A proline at the end of a strand sits in the middle of this site on MarR, the multiple antibiotic resistance protein from Alphaproteobacteria, with hydrophobic side chains close by. The starting design, an 83-residue minibinder, laid two helices across that patch. Every structure and binding effect described here was computed, not measured.

Target sequence: MANDTIADYLVYQVARAHRRLHGELDDLLQEEGVQVEHWRVLDILSDGRGRSMGELASLVLMNHPALTKMLDKMVSNALVHRLPDINDARRVLVFITESGRALHDRIKEAVDAHDEALNRKLGKRDVARLKQILDTLDHAN

Starting binder: ESEDVRELVRYLIMLFEQAYEQGKPPFKSADEFLKYLKKAVAMAEFNVSDEILEALAKVQKNKNLSFEEVKRRFLEILKEVEQ

Modelled complex:
Amino acid sequence: MANDTIADYLVYQVARAHRRLHGELDDLLQEEGVQVEHWRVLDILSDGRGRSMGELASLVLMNHPALTKMLDKMVSNALVHRLPDINDARRVLVFITESGRALHDRIKEAVDAHDEALNRKLGKRDVARLKQILDTLDHAN
Amino acid sequence: ESEDVRELVRYLIMLFEQAYEQGKPPFKSADEFLKYLKKAVAMAEFNVSDEILEALAKVQKNKNLSFEEVKRRFLEILKEVEQ
């Protein structure tokens, strides 16, 4: 039997689930004045290593123009810095600041607790299986 | 300002650690390192005097230093600024 409605399509179901999960995390982070994508940048950079714009765009799941606008705001708020790549000074790397790390550390516990509560609500076994399926999609050539 | 120097030194220690893990210091000369430092300060809009940048660059005059010795010298410069 083919799909009867738009909601029967896998790509639609994934999009709807993303919208809900992203919105829930956004609401959680609103108390800190942080969007989900700001959190992702801070978390990715929290190891102290610099990342290129391309690396960040891929990991944060943003296009380059949108990421540039967001990074400009984060620089203005002293959460990140841009520095030249030591291996090619024509390239720009983004680094977390001490203030950015402090913000990251302040909200990390709440984000982790939210994720743990989501795992418990859905069932740890089912979440693990879902993550495997999603990983297959990412790594399927 | 001392906060900007602290941030710069933190980045330098990390960058040099990565370079030493790859088996070589990251810059061929103190002049090359100073050029990088001036560009980095300008790009990040850090307030760091030329005197401090020259002191940092001079650490690279001796290319035989271990990473731990380079790190110690960067931290000594930072400590002097923070006083």
């Amino acid at each position: 039997m083919a799909n009867d409605t738009i909601a029967d399509y896998l790509v639609y179901q994934v999009a709807r689930a993303h919208r809900r999960l992203h919105g829930e995390l956004d609401d959680l982070l609103q108390e800190e004045g942080v969007q989900v994508e700001h959190w992702r940048v801070l978390d990715i950079l929290s190891d102290g290593r610099g990342r290129s714009m391309g690396e960040l765009a891929s990991l944060v799941l943003m296009n380059h123009p949108a990421l540039t606008k967001m990074l400009d705001k984060m620089v203005s708020n002293a959460l990140v810095h841009r520095l030249p790549d030591i291996n090619d000074a024509r390239r720009v790397l983004v680094f977390i600041t001490e203030s950015g790390r402090a913000l990251h550390d302040r909200i990390k516990e709440a984000v982790d607790a939210h994720d743990e509560a989501l795992n418990r609500k859905l069932g740890k076994r089912d979440v693990a299986r879902l993550k495997q399926i999603l990983d297959t999609l990412d790594h399927a050539n | 300002e001392s906060e900007d120097v602290r941030e710069l030194v933190r980045y330098l220690i990390m960058l040099f650690e990565q370079a030493y893990e790859q088996g070589k210091p990251p810059f061929k000369s103190a002049d090359e390192f100073l050029k990088y430092l001036k560009k980095a300060v300008a790009m990040a809009e850090f307030n760091v005097s030329d005197e401090i940048l020259e002191a940092l660059a001079k650490v690279q005059k001796n290319k035989n230093l271990s990473f731990e010795e380079v790190k110690r010298r960067f931290l000594e410069i930072l400590k002097e600024v923070e006083q």

The starting binder served as the first working design, and each new design was compared with the working design of the moment. Residues belong to the binder unless I label them as the target's.

With R10K and Q18V together, predicted affinity decreased. In helix 1, R10 had hydrogen-bonded to the backbone of target I96, close to the like charge of target R101, whereas K10 formed a salt bridge with target E98. V18 lost the glutamine's faint contact with target R49. The better charge pairing apparently did not cover the losses, though either substitution could have been responsible.

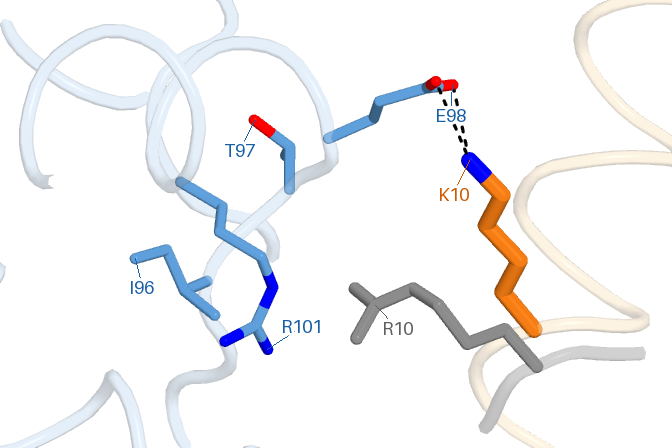
R10K near target I96, T97, E98 and R101, with the old side chain gray, the new one orange and target residues blue. Throughout, dashed lines are the polar contacts of just the one model drawn; some don't hold up in repeat predictions, and the text doesn't count them.

The computed verdict on E3R was essentially unchanged binding, and it was not kept. E3, early in helix 1, had no lasting contact, and the arginine only grazed target S99, probably too peripheral a position for the charge reversal to matter much.

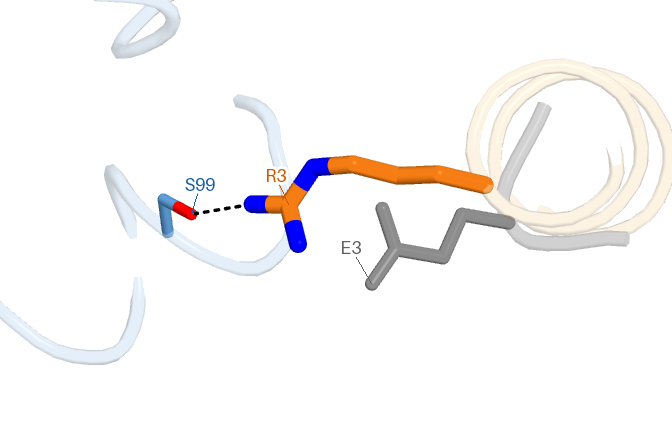
E3R beside target S99.

Y36F was compared with the working design, and its predicted binding was judged about equivalent. In helix 2, phenylalanine still lay against target P84 and I86 but gave up the tyrosine's hydrogen bond to the P84 backbone. The hydroxyl therefore looked dispensable, although the tyrosine stayed.

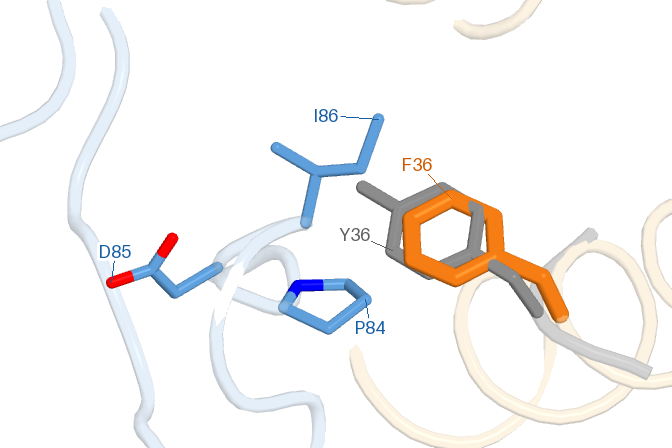
Y36F with target P84, D85 and I86.

The design carrying Q60F outperformed the working design in modelled binding and replaced it. Neither side chain at this helix 3 position made steady contact with the target. Elsewhere, Y11 gained a hydrogen bond to target H81, E21 a salt bridge with target R49, and A40 contact with target L83. The effect was presumably indirect, perhaps through how the helices settled together.

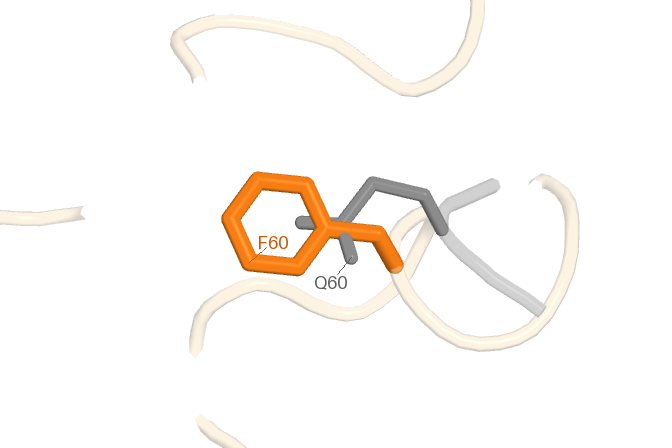
Q60F, with no target residue near enough to draw.

The E7D variant's predicted affinity fell sharply. The shorter acid in helix 1 kept its hydrogen bond to the backbone of target E98, pressed against target H81 and T97, and hydrogen-bonded to that histidine. Meanwhile Y11 lost its bonds to target H81 and the target I96 backbone. The aspartate may have competed with a more useful partner for the histidine.

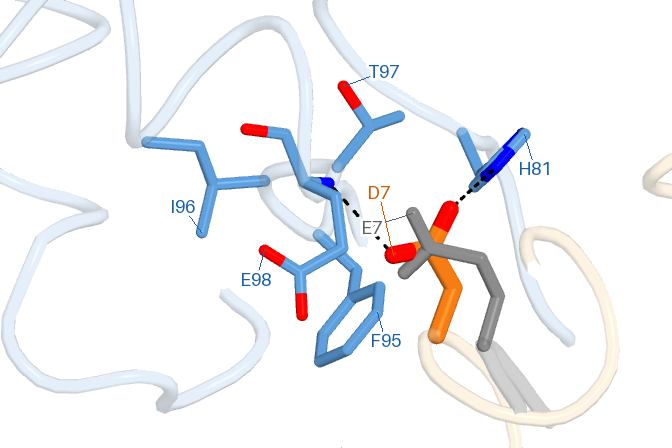
E7D among target H81, F95, I96, T97 and E98.

For Y36V, the prediction was greatly reduced binding. Valine no longer reached target P84 and I86, and Y11 shifted its hydrogen bonding to the target P84 backbone. Since phenylalanine had been tolerated, the likely requirement was a ring large enough to cover the proline and isoleucine.

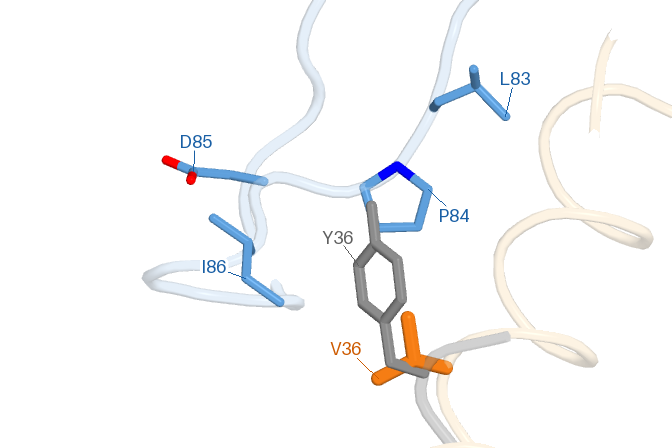
Y36V with target L83, P84, D85 and I86.

Set against the working design, L15Y was predicted to bind far worse. Like leucine, the tyrosine in helix 1 rested on target I86 and F95, but Y11 lost its hydrogen bonds and Q18 its contact with target R49. A bulkier, polar-tipped side chain on this greasy surface may have displaced its neighbours.

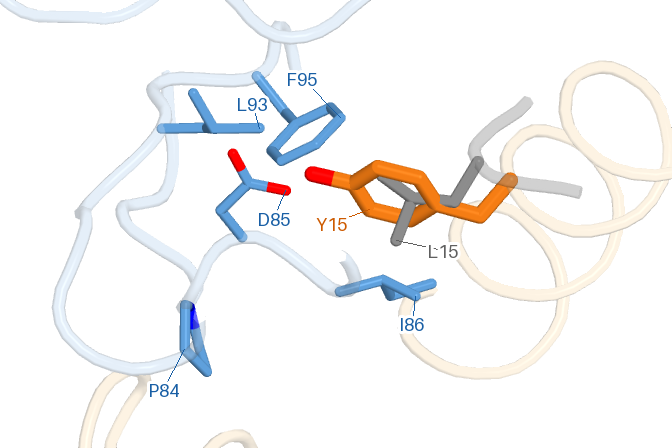
L15Y facing target P84, D85, I86, L93 and F95.

A design with L15F and E21A underperformed the working design in computed binding. F15 kept the leucine's partners, while A21, further along helix 1, could not make the salt bridge to target R49. M14 and Q18 also left that arginine, and Y11 lost its bond to target H81. The added bulk and the missing charge could not be separated as causes.

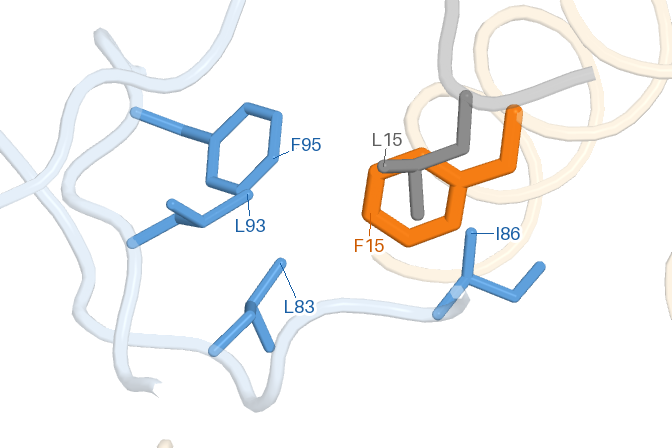
L15F with target L83, I86, L93 and F95.

With Q18Y and F46T, expected affinity dropped steeply. Q18 had leaned on target R49, and the loop residue F46 on target H81. This variant could not be placed reliably on the target, so there were no new contacts to explain the loss or assign it to either substitution.

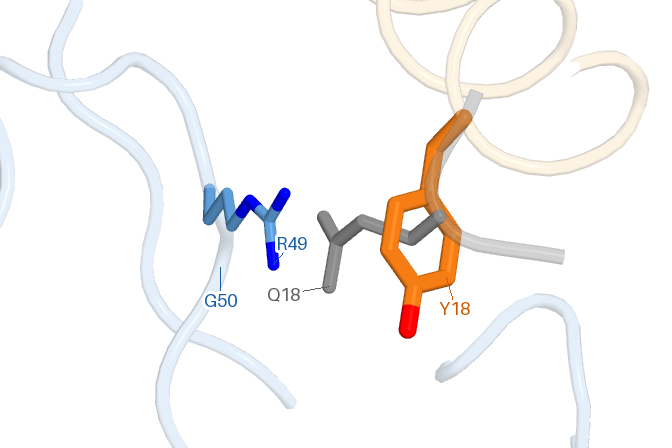
Q18Y near target R49 and G50.

The modelled verdict on M43F was much weaker binding. From helix 2, M43 had nestled among target R82, L83, P84 and V92, and with phenylalanine no dependable binding arrangement emerged. A flexible methionine can follow an uneven strand surface in a way that a rigid ring perhaps could not.

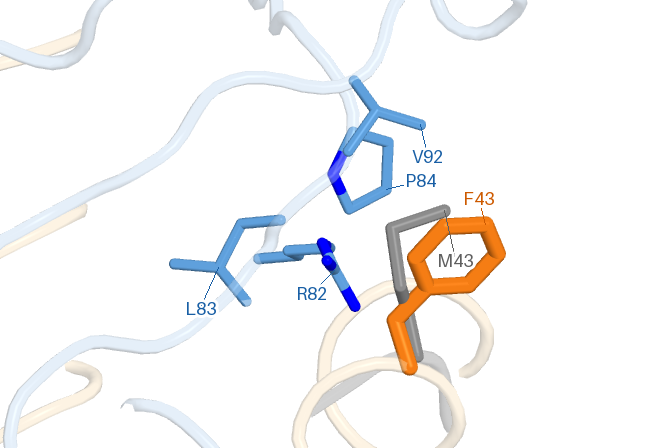
M43F against target R82, L83, P84 and V92.

M14L with A40S was judged far worse in predicted binding. In helix 1, M14 had touched target G48 and R49, but leucine reached only G48. In helix 2, serine kept the alanine's contact with target P84 and lost target L83. The bond from Y11 to target H81 also went. Branching at 14 or a hydroxyl on a nonpolar surface at 40 could each have been the problem.

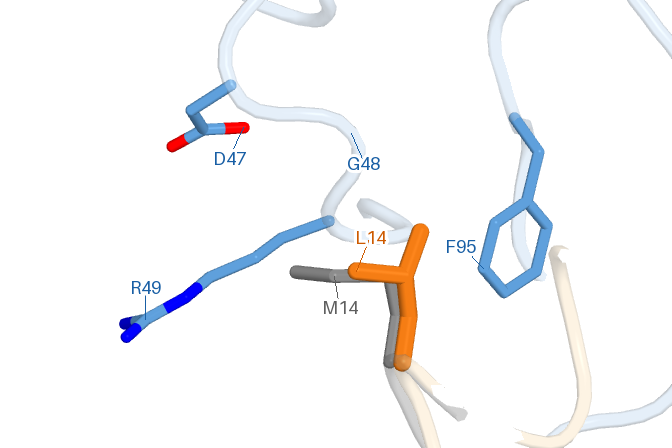
M14L with target D47, G48, R49 and F95.

The binder carrying A19V fell short of the working design in modelled binding. Both side chains at this helix 1 position merely brushed target I86, yet Y11 lost its bond to target H81, M14 its contact with target R49, and A40 its contact with target L83. Valine is bulkier and less suited to a helix than alanine, so it may have nudged the binder out of position.

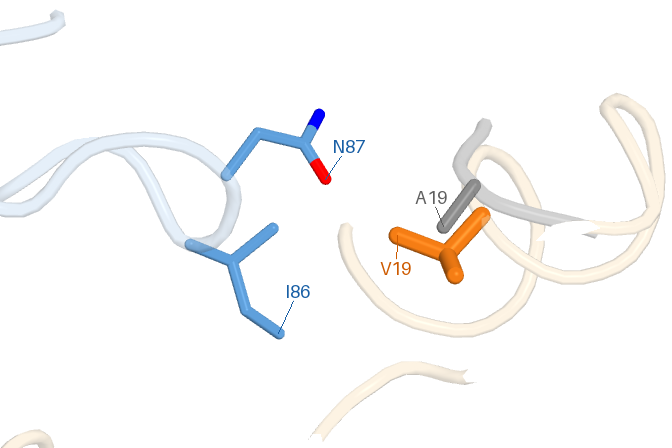
A19V beside target I86 and N87.

The M43G variant's predicted affinity decreased greatly. Glycine removed the side chain that had spanned target R82, L83, P84 and V92, and no trustworthy complex resulted. With both a ring and a bare backbone faring badly, the position seemed to need a particular shape as well as hydrophobic bulk.

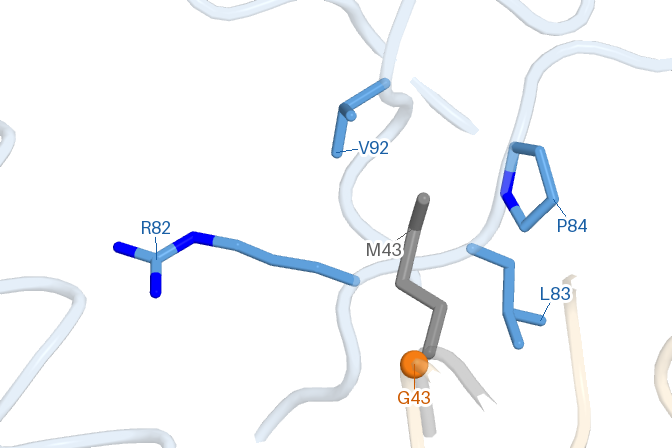
M43G with target R82, L83, P84 and V92.

For L15W, the computed verdict was reduced binding. Tryptophan reached target D85 and L93 in addition to I86 and F95, but Y11 lost its bond to target H81, and M14 and Q18 came off target R49. As with the other aromatics at 15, the cost appeared elsewhere in the interface. Size alone did not explain it, since tyrosine had suffered more.

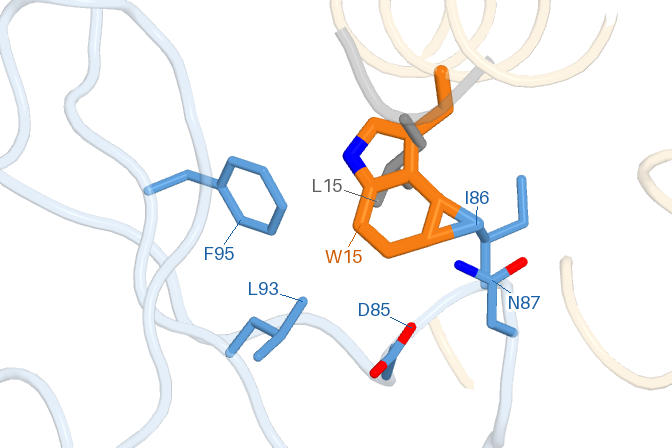
L15W among target D85, I86, N87, L93 and F95.

Y11Q and M14E were assessed together, and predicted binding came out far worse. Q11 retained contact with target L83, F95 and the I96 backbone but lost target H81 entirely. E14 touched only target G48, without pairing with target R49, and the E21 salt bridge disappeared. Either the missing ring or the added charge might have done the damage.

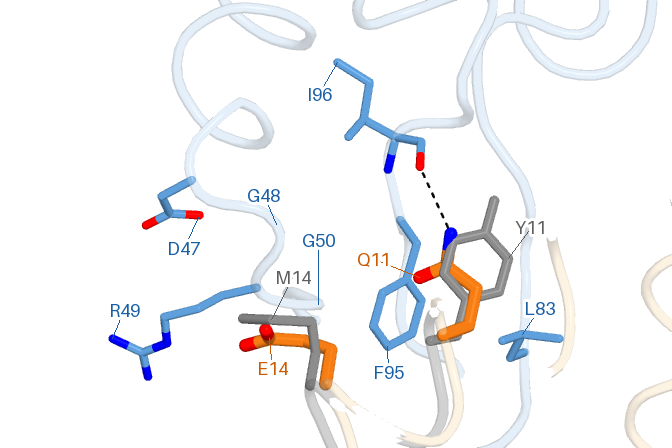
Y11Q and M14E with target D47, G48, R49, G50, L83, F95 and I96.

The F46L design beat the working design in predicted binding and was carried forward, with Q60F still in place. The smaller loop residue only skimmed target H81, where phenylalanine had rested, and A44 now met the histidine. Less bulk may have let helix 2 sit closer. The contacts explained this only partly, because Y11 lost its bond to the target I96 backbone and M43 lost target V92.

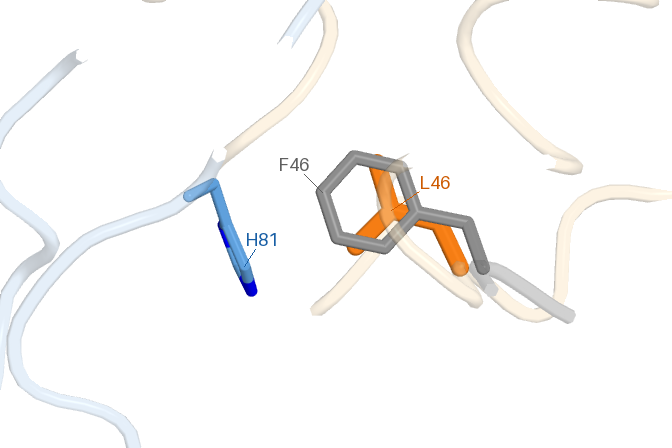
F46L next to target H81.

With E3R and M14A, predicted affinity increased, and both joined the working design. R3 lightly touched target E98. A14 traded the methionine's packing for glancing contact with target G48, R49 and F95, and M43 regained target V92. The earlier neutral result for E3R hints that the small, helix-friendly alanine helped, but that was on a different background and M14A was never tried alone.

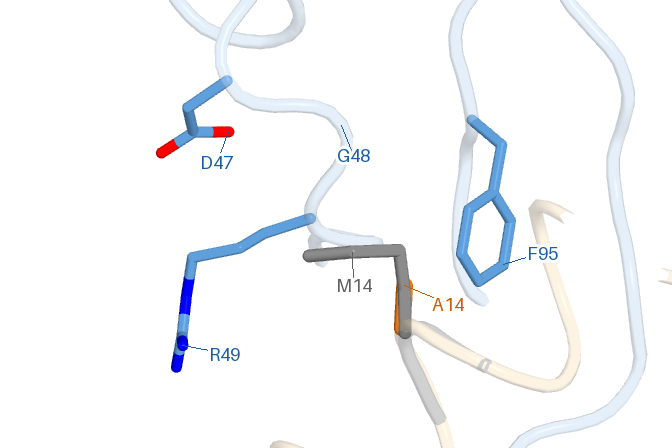
M14A with target D47, G48, R49 and F95.

The verdict on K39Y was roughly unchanged predicted binding, so the lysine stayed. Tyrosine in helix 2 kept the contact with target P84 and added target A89. The lysine's hydrocarbon stem probably already supplied the packing that was useful there.

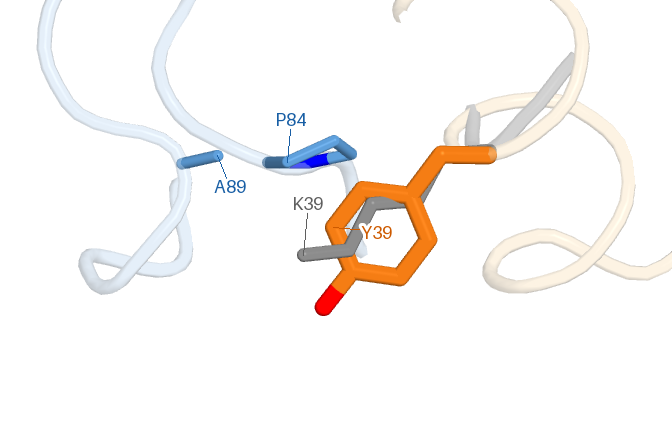
K39Y beside target P84 and A89.

The best design overall carried E3R, M14A, F46L and Q60F. It was predicted to bind far better than the starting binder, with a confidently modelled interface.

Final binder: ESRDVRELVRYLIALFEQAYEQGKPPFKSADEFLKYLKKAVAMAELNVSDEILEALAKVFKNKNLSFEEVKRRFLEILKEVEQ

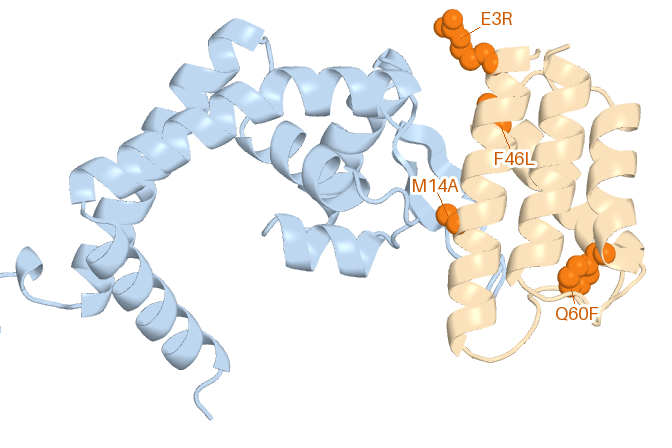
The final complex, with the target pale blue, the binder pale orange and side chains that differ from the start as orange spheres.

For this target, the predictions favored a closely fitted nonpolar cover over target L83, P84, I86 and F95. That meant an aromatic ring at 36, methionine at 43 and leucine at 15, supported by A40 and by P26 and F27 in the loop. They also favored Y11 hydrogen-bonded to target H81, a bond that appeared with Q60F and was missing from every later losing design that could be placed reliably. Around the edge, the best design had E7 bonded to the target E98 backbone, R6 paired with that residue's acid, and E21 paired with target R49. It had less bulk at 14 and 46, and phenylalanine at 60, away from the interface.

The predictions went against aromatics at 15, valine at 19 or 36, phenylalanine or glycine at 43, and a shortened acid at 7. Extra contacts at a substituted position did not pay when they came at the expense of the neighbouring ones.